# Refining a nanobody against a CoA-binding protein

The nanobody covers a patch of helices and loops on a CoA-binding protein from Bacteroidota, where exposed nonpolar side chains lie alongside charged ones. All structures and effects described here come from computation, and none was measured experimentally.

Target sequence: MKNTLIVGATPNEDRYANKAAKRLVDAGHTIIPFGIKKGIVCGKKIINLWENFQDIHTVTLYVGPGRQKEYIKKIIEIKPERVIFNPGTENPDFKLQLEKAGIAYEESCTLVLLSLNKY

Starting nanobody: QVQLQESGGGLVQPGGSLTLSCAASGYIESIFIVGWFRQAPGKENEGVAAIDVKKGTATYADSVKGRFTISRDNAKDTVYLRMNSLKPEDTAIYYCASMNKDYRPPLFFDYWGQGTQVTVSS

Backbone model:
């Protein structure tokens, strides 16, 4: 079980961030949905204000590089085991900062990882 | 709309090789991931390999890693699955499927091919 912070969560079921949340829960992982949109994801209210999240194994990014800037230091401070850059979220500066902090990352699709049992 | 058509299946002996093709047509600019899945008789559908068609980055299930190679030819709008060192447990119907970048349907993989049979028998 890998407790997962979803940055860019949305209640819109047509978006891959929402589909990823459902698939993560179906695979036995816990999720923390975070983002600017209001709503419910897998029975959890989307958290709209950054917290000092505890026991985060994986951060999966569903926001573009521009919106990532305010989260880089915050994500590093929670010290996840890894950060996943889903397609369209790749950020060279963020990757460099993760390397300096000793935090693993990958440029992968969360849904693909789940479908291949590679999450 | 996207249409996917698999080809290249057949009967092969253990240790043999096959290459499957997944030809895409329609609104192909929206495709960002193509994946191969397989379903053996009486078993659940399982993921085999996937490729990011823009970057060329490939991911493999552990059961096929080192034996199968997924690749793309964007000039032909085709994704390939080269299968080497085939085993009887690789026997299945193989499907290709796509994930699309454009906002769209609620399903995990949006479009699916009709499937191609691969049989590995002594």
């Amino acid at each position: 079980m890998k407790n997962t912070l979803i940055v860019g969560a949305t209640p819109n079921e047509d978006r891959y961030a929402n589909k990823a949340a459902k698939r993560l829960v179906d695979a036995g992982h816990t999720i923390i949905p975070f983002g600017i949109k209001k709503g419910i994801v897998c029975g959890k209210k989307i958290i709209n204000l950054w917290e000092n999240f505890q026991d985060i194994h994986t951060v999966t990014l569903y926001v573009g590089p521009g919106r990532q800037k305010e989260y880089i230091k915050k994500i590093i401070e929670i010290k996840p085991e890894r950060v996943i850059f889903n397609p369209g979220t790749e950020n060279p500066d963020f990757k460099l900062q993760l390397e300096k902090a000793g935090i693993a990352y990958e440029e992968s699709c969360t849904l693909v990882l789940l479908s291949l049992n590679k999450y | 709309q996207v249409q996917l058509q698999e080809s290249g299946g057949g009967l092969v002996q253990p240790g043999g090789s096959l290459t499957l093709s997944c030809a895409a047509s329609g609104y192909i600019e929206s495709i960002f991931i193509v994946g191969w899945f397989r379903q053996a008789p009486g078993k659940e559908n399982e993921g085999v390999a996937a490729i990011d068609v823009k970057k060329g980055t490939a991911t493999y299930a552990d059961s096929v890693k080192g034996r199968f190679t997924i690749s793309r030819d964007n000039a032909k709008d085709t994704v390939y699955l080269r299968m080497n060192s085939l085993k009887p447990e690789d026997t299945a119907i193989y499907y290709c499927a796509s994930m699309n970048k454009d906002y769209r349907p609620p399903l995990f993989f949006d479009y699916w091919g009709q499937g191609t049979q691969v049989t590995v028998s002594s």

Numbering is sequential along each chain and follows no antibody scheme. The nanobody's CDR1 meets target Tyr16, Pro87, Cys109 and Val112, while CDR2 reaches target Glu90, Val112 and Leu116. CDR3 covers the target stretches from Asn12 to Arg23 and from Cys109 to Ser115. Each trial is compared with the parent sequence, the best design up to that point.

## Trial 1: L107F+F108Y

In CDR3, Leu107 hydrogen-bonds through its backbone to target Lys19, and Phe108 rests against target Arg23, Leu111 and Ser115. The replacements are predicted to be neutral and are not kept. Binder Phe107 preserves the backbone bond, which needs no particular side chain. Binder Tyr108 gains a hydrogen bond to target Arg23 but leaves Ser115, possibly an even trade.

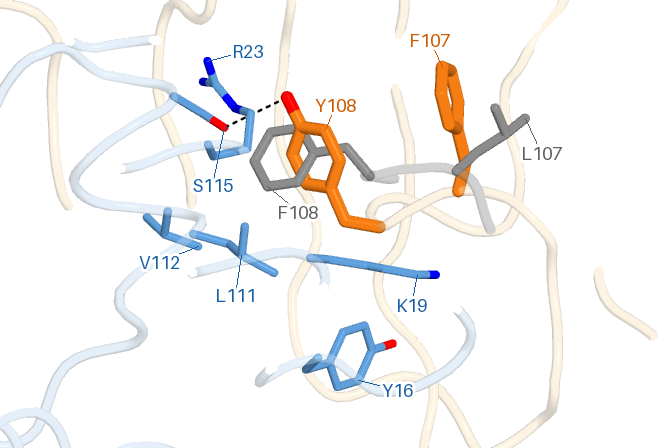
L107F+F108Y, with old side chains gray, new ones orange, and target Tyr16, Lys19, Arg23, Leu111, Val112 and Ser115 blue. Only one of the repeated predictions is pictured each time, with dashes for its possible hydrogen bonds; some don't hold up in repeat predictions, and the text doesn't count them.

## Trial 2: R104I+P105G

Arg104 of CDR3 only grazes target Asp14, and its neighbor Pro105 makes a backbone hydrogen bond to target Lys19. The variant is predicted to bind better and becomes the parent sequence. Binder Ile104 lies against target Asp14, while binder Gly105 retains the bond. Exchanging rigid proline for flexible glycine may let the loop settle, although the two contributions cannot be separated.

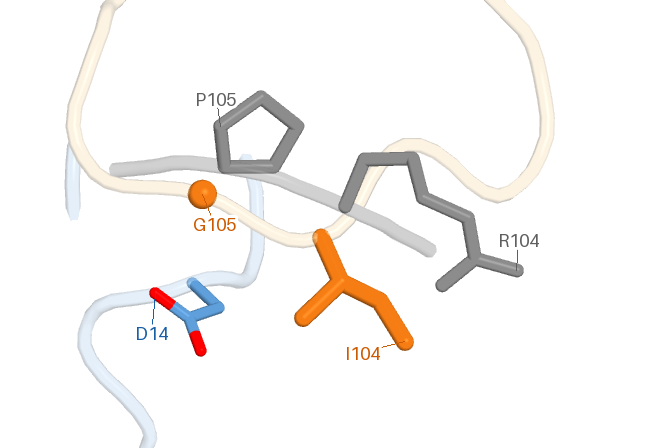
R104I+P105G beside target Asp14.

## Trial 3: F32V+A50E

Phe32 of CDR1 contacts target Tyr16 and Pro87, and Ala50 of CDR2 contacts target Val112. The result is a large predicted loss. The complex cannot be modelled reliably, so its contacts are unknown. Removing an aromatic ring and placing a charge beside valine are both plausible costs.

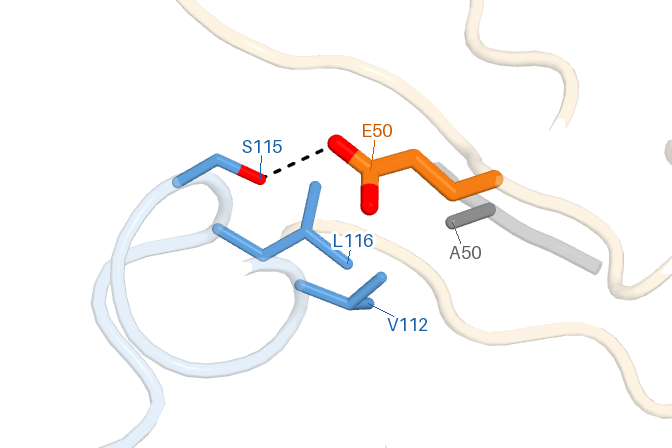
A50E with target Val112, Ser115 and Leu116.

## Trial 4: G105L+D110E

In CDR3, the Gly105 backbone bonds to target Lys19, and Asp110 hydrogen-bonds to target Tyr16. This variant scores far below the parent sequence. Both bonds disappear. Leucine may crowd the loop, and glutamate's extra methylene may carry its carboxylate out of position.

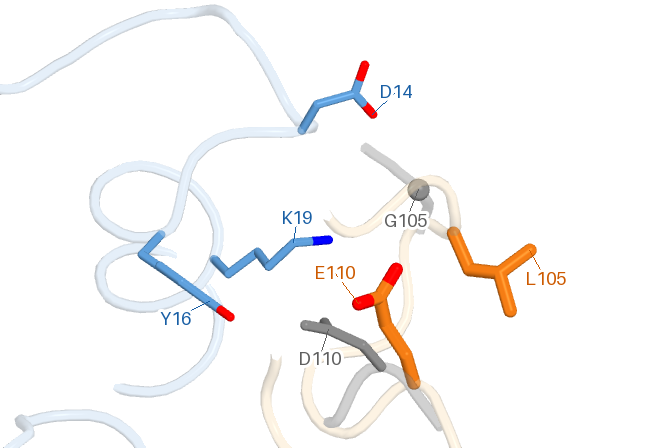
G105L+D110E with target Asp14, Tyr16 and Lys19.

## Trial 5: L107N+F109W

Binder Leu107 bonds through its backbone to target Lys19, while Phe109, also in CDR3, only brushes target Val112 and Ser115. The pair brings a large predicted gain and is carried forward. Binder Asn107 keeps the backbone bond, and Trp109 presses against both target residues and hydrogen-bonds to Ser115. Binder Phe108 also reaches target Tyr16. The larger indole probably fills space that phenylalanine leaves open, though F109W is not tested alone.

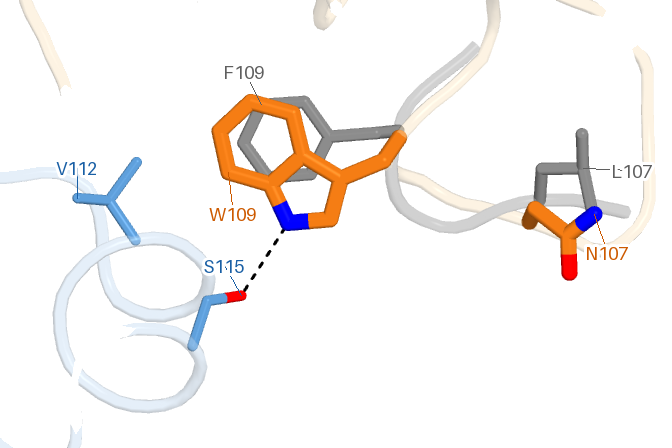
L107N+F109W with target Val112 and Ser115.

## Trial 6: F32Y+F108Y

Binder Phe32 touches target Tyr16 and Pro87, and binder Phe108 now touches target Tyr16, Arg23 and Leu111. Adding a hydroxyl to each ring is predicted to be deleterious. Both rings lose target Tyr16, although binder Tyr108 picks up target Lys19. The lost aromatic packing may account for the decline.

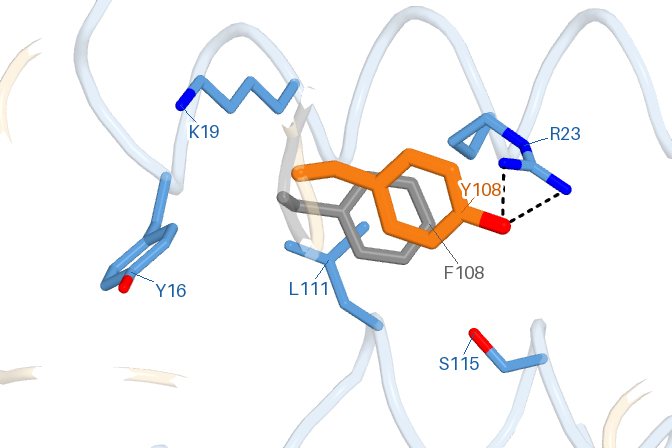
F108Y with target Tyr16, Lys19, Arg23, Leu111 and Ser115.

## Trial 7: G105W+P106S

Both CDR3 residues adjoin target Lys19, Gly105 through a backbone bond and Pro106 through a marginal contact. The variant is predicted to bind much worse. Binder Trp105 merely skims target Asp14 and Lys19, and binder Ser106 finds no stable partner. Binder positions 105 and 107 both lose their bonds to the lysine, suggesting that the loop is displaced.

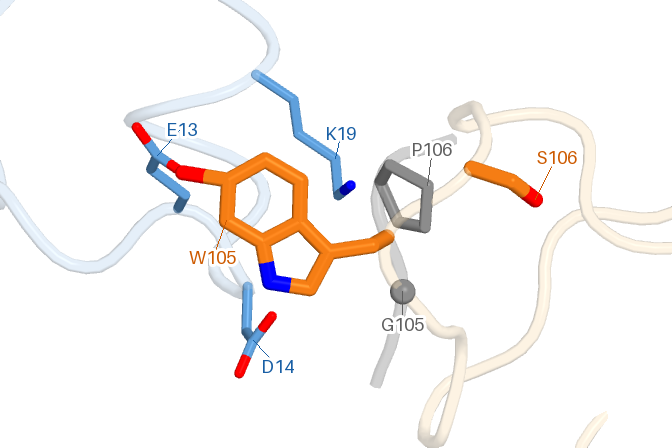
G105W+P106S with target Glu13, Asp14 and Lys19.

## Trial 8: N107L+F108D

The backbone of binder Asn107 bonds to target Lys19, and binder Phe108 lies against target Tyr16, Arg23 and Leu111. The variant scores level with the parent sequence, which is retained. The backbone bond survives again. Binder Asp108 gives up target Tyr16 and Leu111 but forms a salt bridge with Arg23, and binder Gly105 gains a backbone bond to target Asp14. Polar gains appear to offset lost packing.

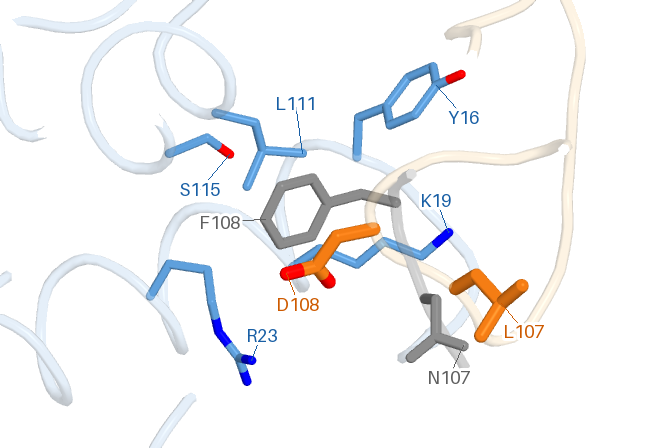
N107L+F108D with target Tyr16, Lys19, Arg23, Leu111 and Ser115.

## Trial 9: D110N

Asp110 of CDR3 hydrogen-bonds to target Tyr16. Its replacement by the corresponding amide is predicted to be beneficial and joins the parent sequence. The bond persists, binder Thr59 adds contacts with target Val112 and Lys118, and binder Ile104 settles back against target Asp14. Asparagine preserves aspartate's reach without its charge, which may lower the cost of shedding water at the interface.

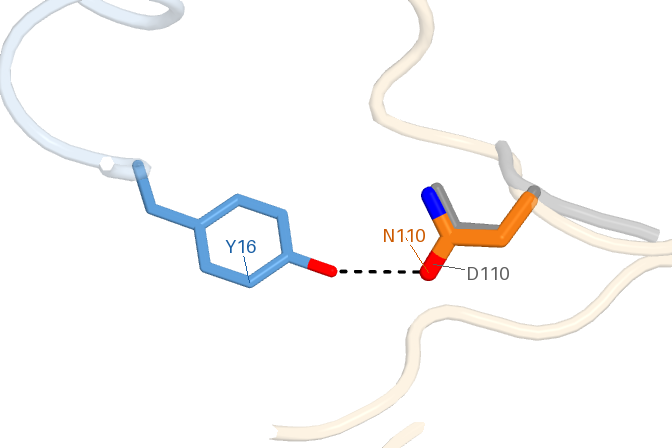
D110N beside target Tyr16.

## Trial 10: F32L+I33E

In CDR1, Phe32 spans target Tyr16 and Pro87, and Ile33 covers target Cys109 and Val112. The outcome is a predicted loss. Binder Leu32 scarcely reaches target Tyr16, and binder Glu33 keeps only target Val112, from which binder Ala50 and Thr59 withdraw. A smaller side chain and a carboxylate probably match this nonpolar surface less well.

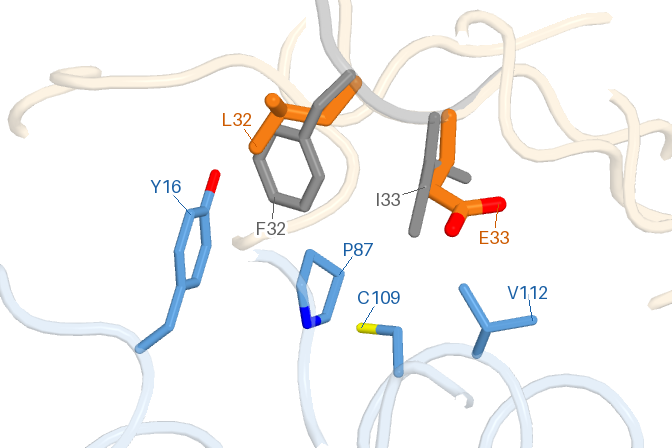
F32L+I33E with target Tyr16, Pro87, Cys109 and Val112.

## Trial 11: F32E

Here binder Phe32, the partner of target Tyr16 and Pro87, is replaced alone. The variant is predicted to bind worse. The glutamate makes no lasting contact, and binder Met99 shifts from target Leu111 and Val112 toward Tyr16. This isolates the value of the phenylalanine, whose flat ring likely suits the target's tyrosine and proline rings.

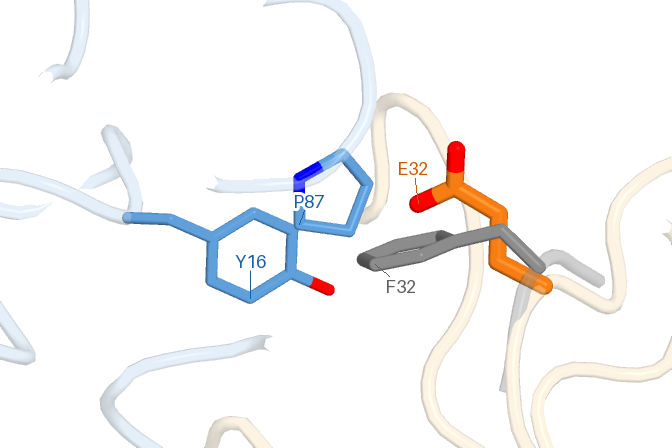
F32E with target Tyr16 and Pro87.

## Trial 12: M99I+P106R

Met99 of CDR3 nestles against target Cys109, Leu111 and Val112, while binder Pro106 hardly meets target Lys19. A large predicted loss follows. Binder Arg106 forms salt bridges with target Glu13 and Asp14, but binder Ile99 exchanges all three of methionine's partners for target Tyr16. Branched isoleucine may be unable to follow methionine's long, flexible path, and the new charge pairs do not rescue the design.

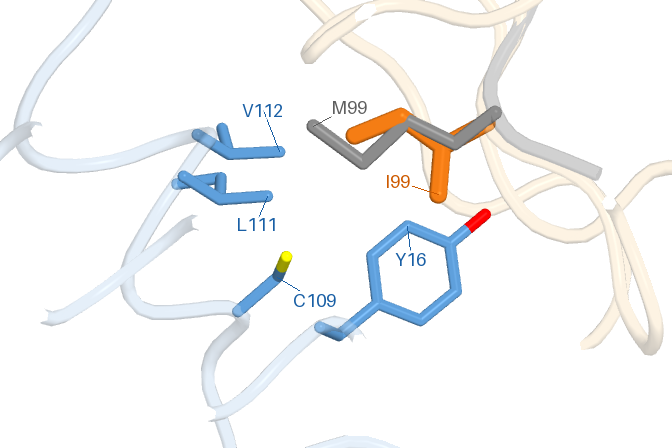
M99I with target Tyr16, Cys109, Leu111 and Val112.

## Trial 13: F32I+K55Y

Binder Phe32 sits on target Tyr16 and Pro87, and Lys55 of CDR2 forms salt bridges with target Glu90 and Glu107. The pair is predicted to be strongly deleterious. Binder Ile32 retains only target Pro87, and binder Tyr55 touches target Glu90 without pairing with its charge. Lost packing and lost salt bridges may both contribute.

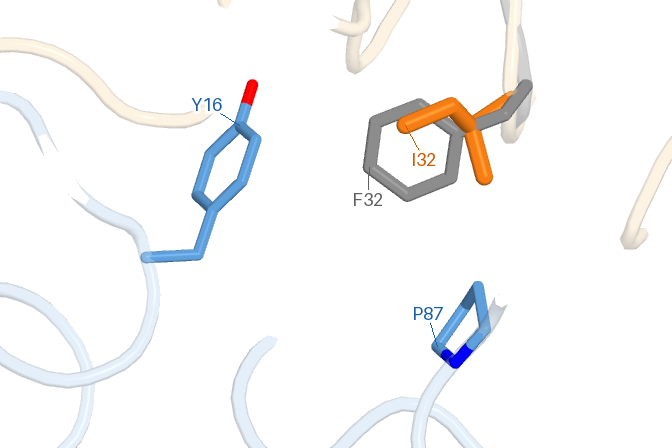
F32I with target Tyr16 and Pro87.

## Trial 14: D52I+F108L

Asp52 of CDR2 lightly touches target Pro87, and binder Phe108 contacts target Tyr16 and Leu111. The variant scores below the parent sequence. Binder Ile52 meets target Ser108, while binder Leu108 trades target Tyr16 for Arg23. The cost may lie partly elsewhere, since binder Met99 loses target Cys109 and Val112, and binder Gly105 loses its bond to target Asp14.

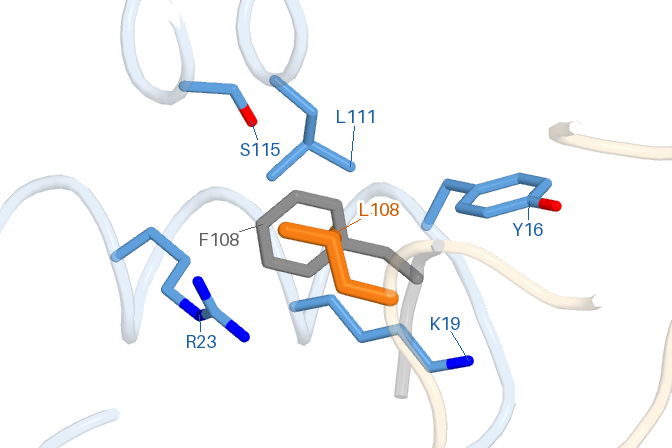
F108L with target Tyr16, Lys19, Arg23, Leu111 and Ser115.

## Trial 15: I104G+G105Y

In CDR3, Ile104 leans on target Asp14, and the Gly105 backbone bonds to target Asp14 and Lys19. The replacements give a predicted loss. Binder Gly104 has no side chain to pack, binder Tyr105 keeps only the bond to the lysine, and binder Asn107 loses its own. Glycine at the neighboring position apparently cannot stand in for glycine at 105.

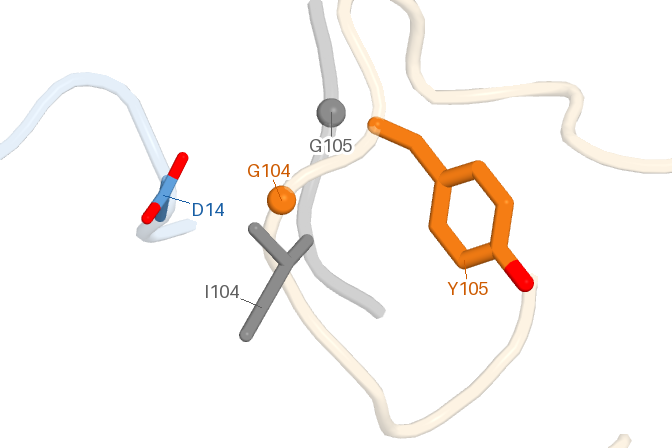
I104G+G105Y beside target Asp14.

## Trial 16: N100Y+P106V

Asn100 of CDR3 makes a backbone hydrogen bond to target Tyr16, and binder Pro106 grazes target Lys19. This variant is predicted to bind much worse. Binder Tyr100 keeps its bond, and Val106 adds a backbone bond to target Lys19, so the local contacts do not explain the result. A wider shift may, since binder Ala50 and Thr59 lose target Val112 and binder Gly105 loses target Asp14.

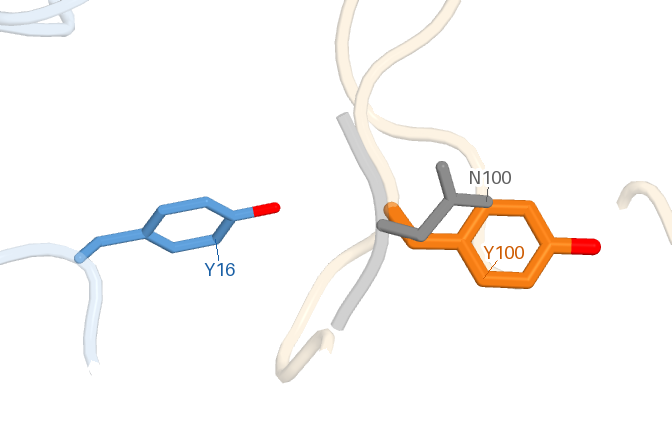
N100Y beside target Tyr16.

## The final design and what the target favors

The best design comes from trial 9 and carries R104I+P105G+L107N+F109W+D110N. It is predicted to bind much better than the starting nanobody, with a confidently modelled interface.

Final nanobody: QVQLQESGGGLVQPGGSLTLSCAASGYIESIFIVGWFRQAPGKENEGVAAIDVKKGTATYADSVKGRFTISRDNAKDTVYLRMNSLKPEDTAIYYCASMNKDYIGPNFWNYWGQGTQVTVSS

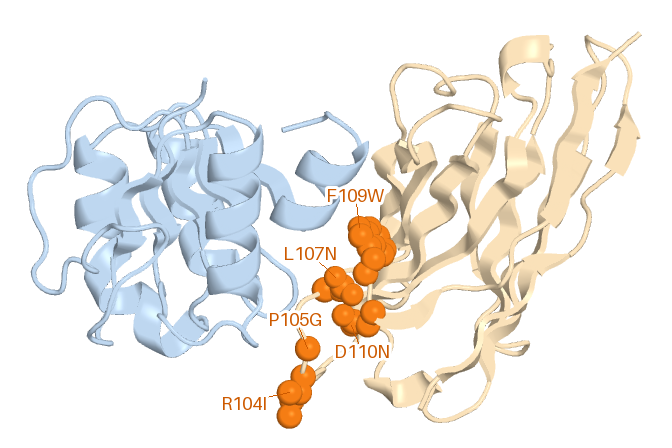
The final complex, with the target pale blue, the binder pale orange, and side chains that differ from the start as orange spheres.

The predictions favor nonpolar cover for target Tyr16, Pro87, Cys109, Leu111 and Val112, supplied by binder Phe32, Ile33, Ala50, Met99 and Trp109. They also favor polar groups of suitable reach: binder Trp109 bonds to target Ser115, uncharged binder Asn110 to target Tyr16, and positive binder Lys55 to target Glu90 and Glu107. Along target Asp14 and Lys19, they favor a CDR3 with Ile104 and a small, flexible Gly105, held by backbone hydrogen bonds. Binder positions 107 and 108 appear more tolerant, with aspartate at 108 able to trade packing for a salt bridge.

The predictions disfavor replacing binder Phe32, adding bulk at binder position 105, placing carboxylates against target Val112, and gaining peripheral contacts at the expense of the nonpolar patch. Only F32E and D110N are tested singly, so the other preferences are inferred from paired replacements.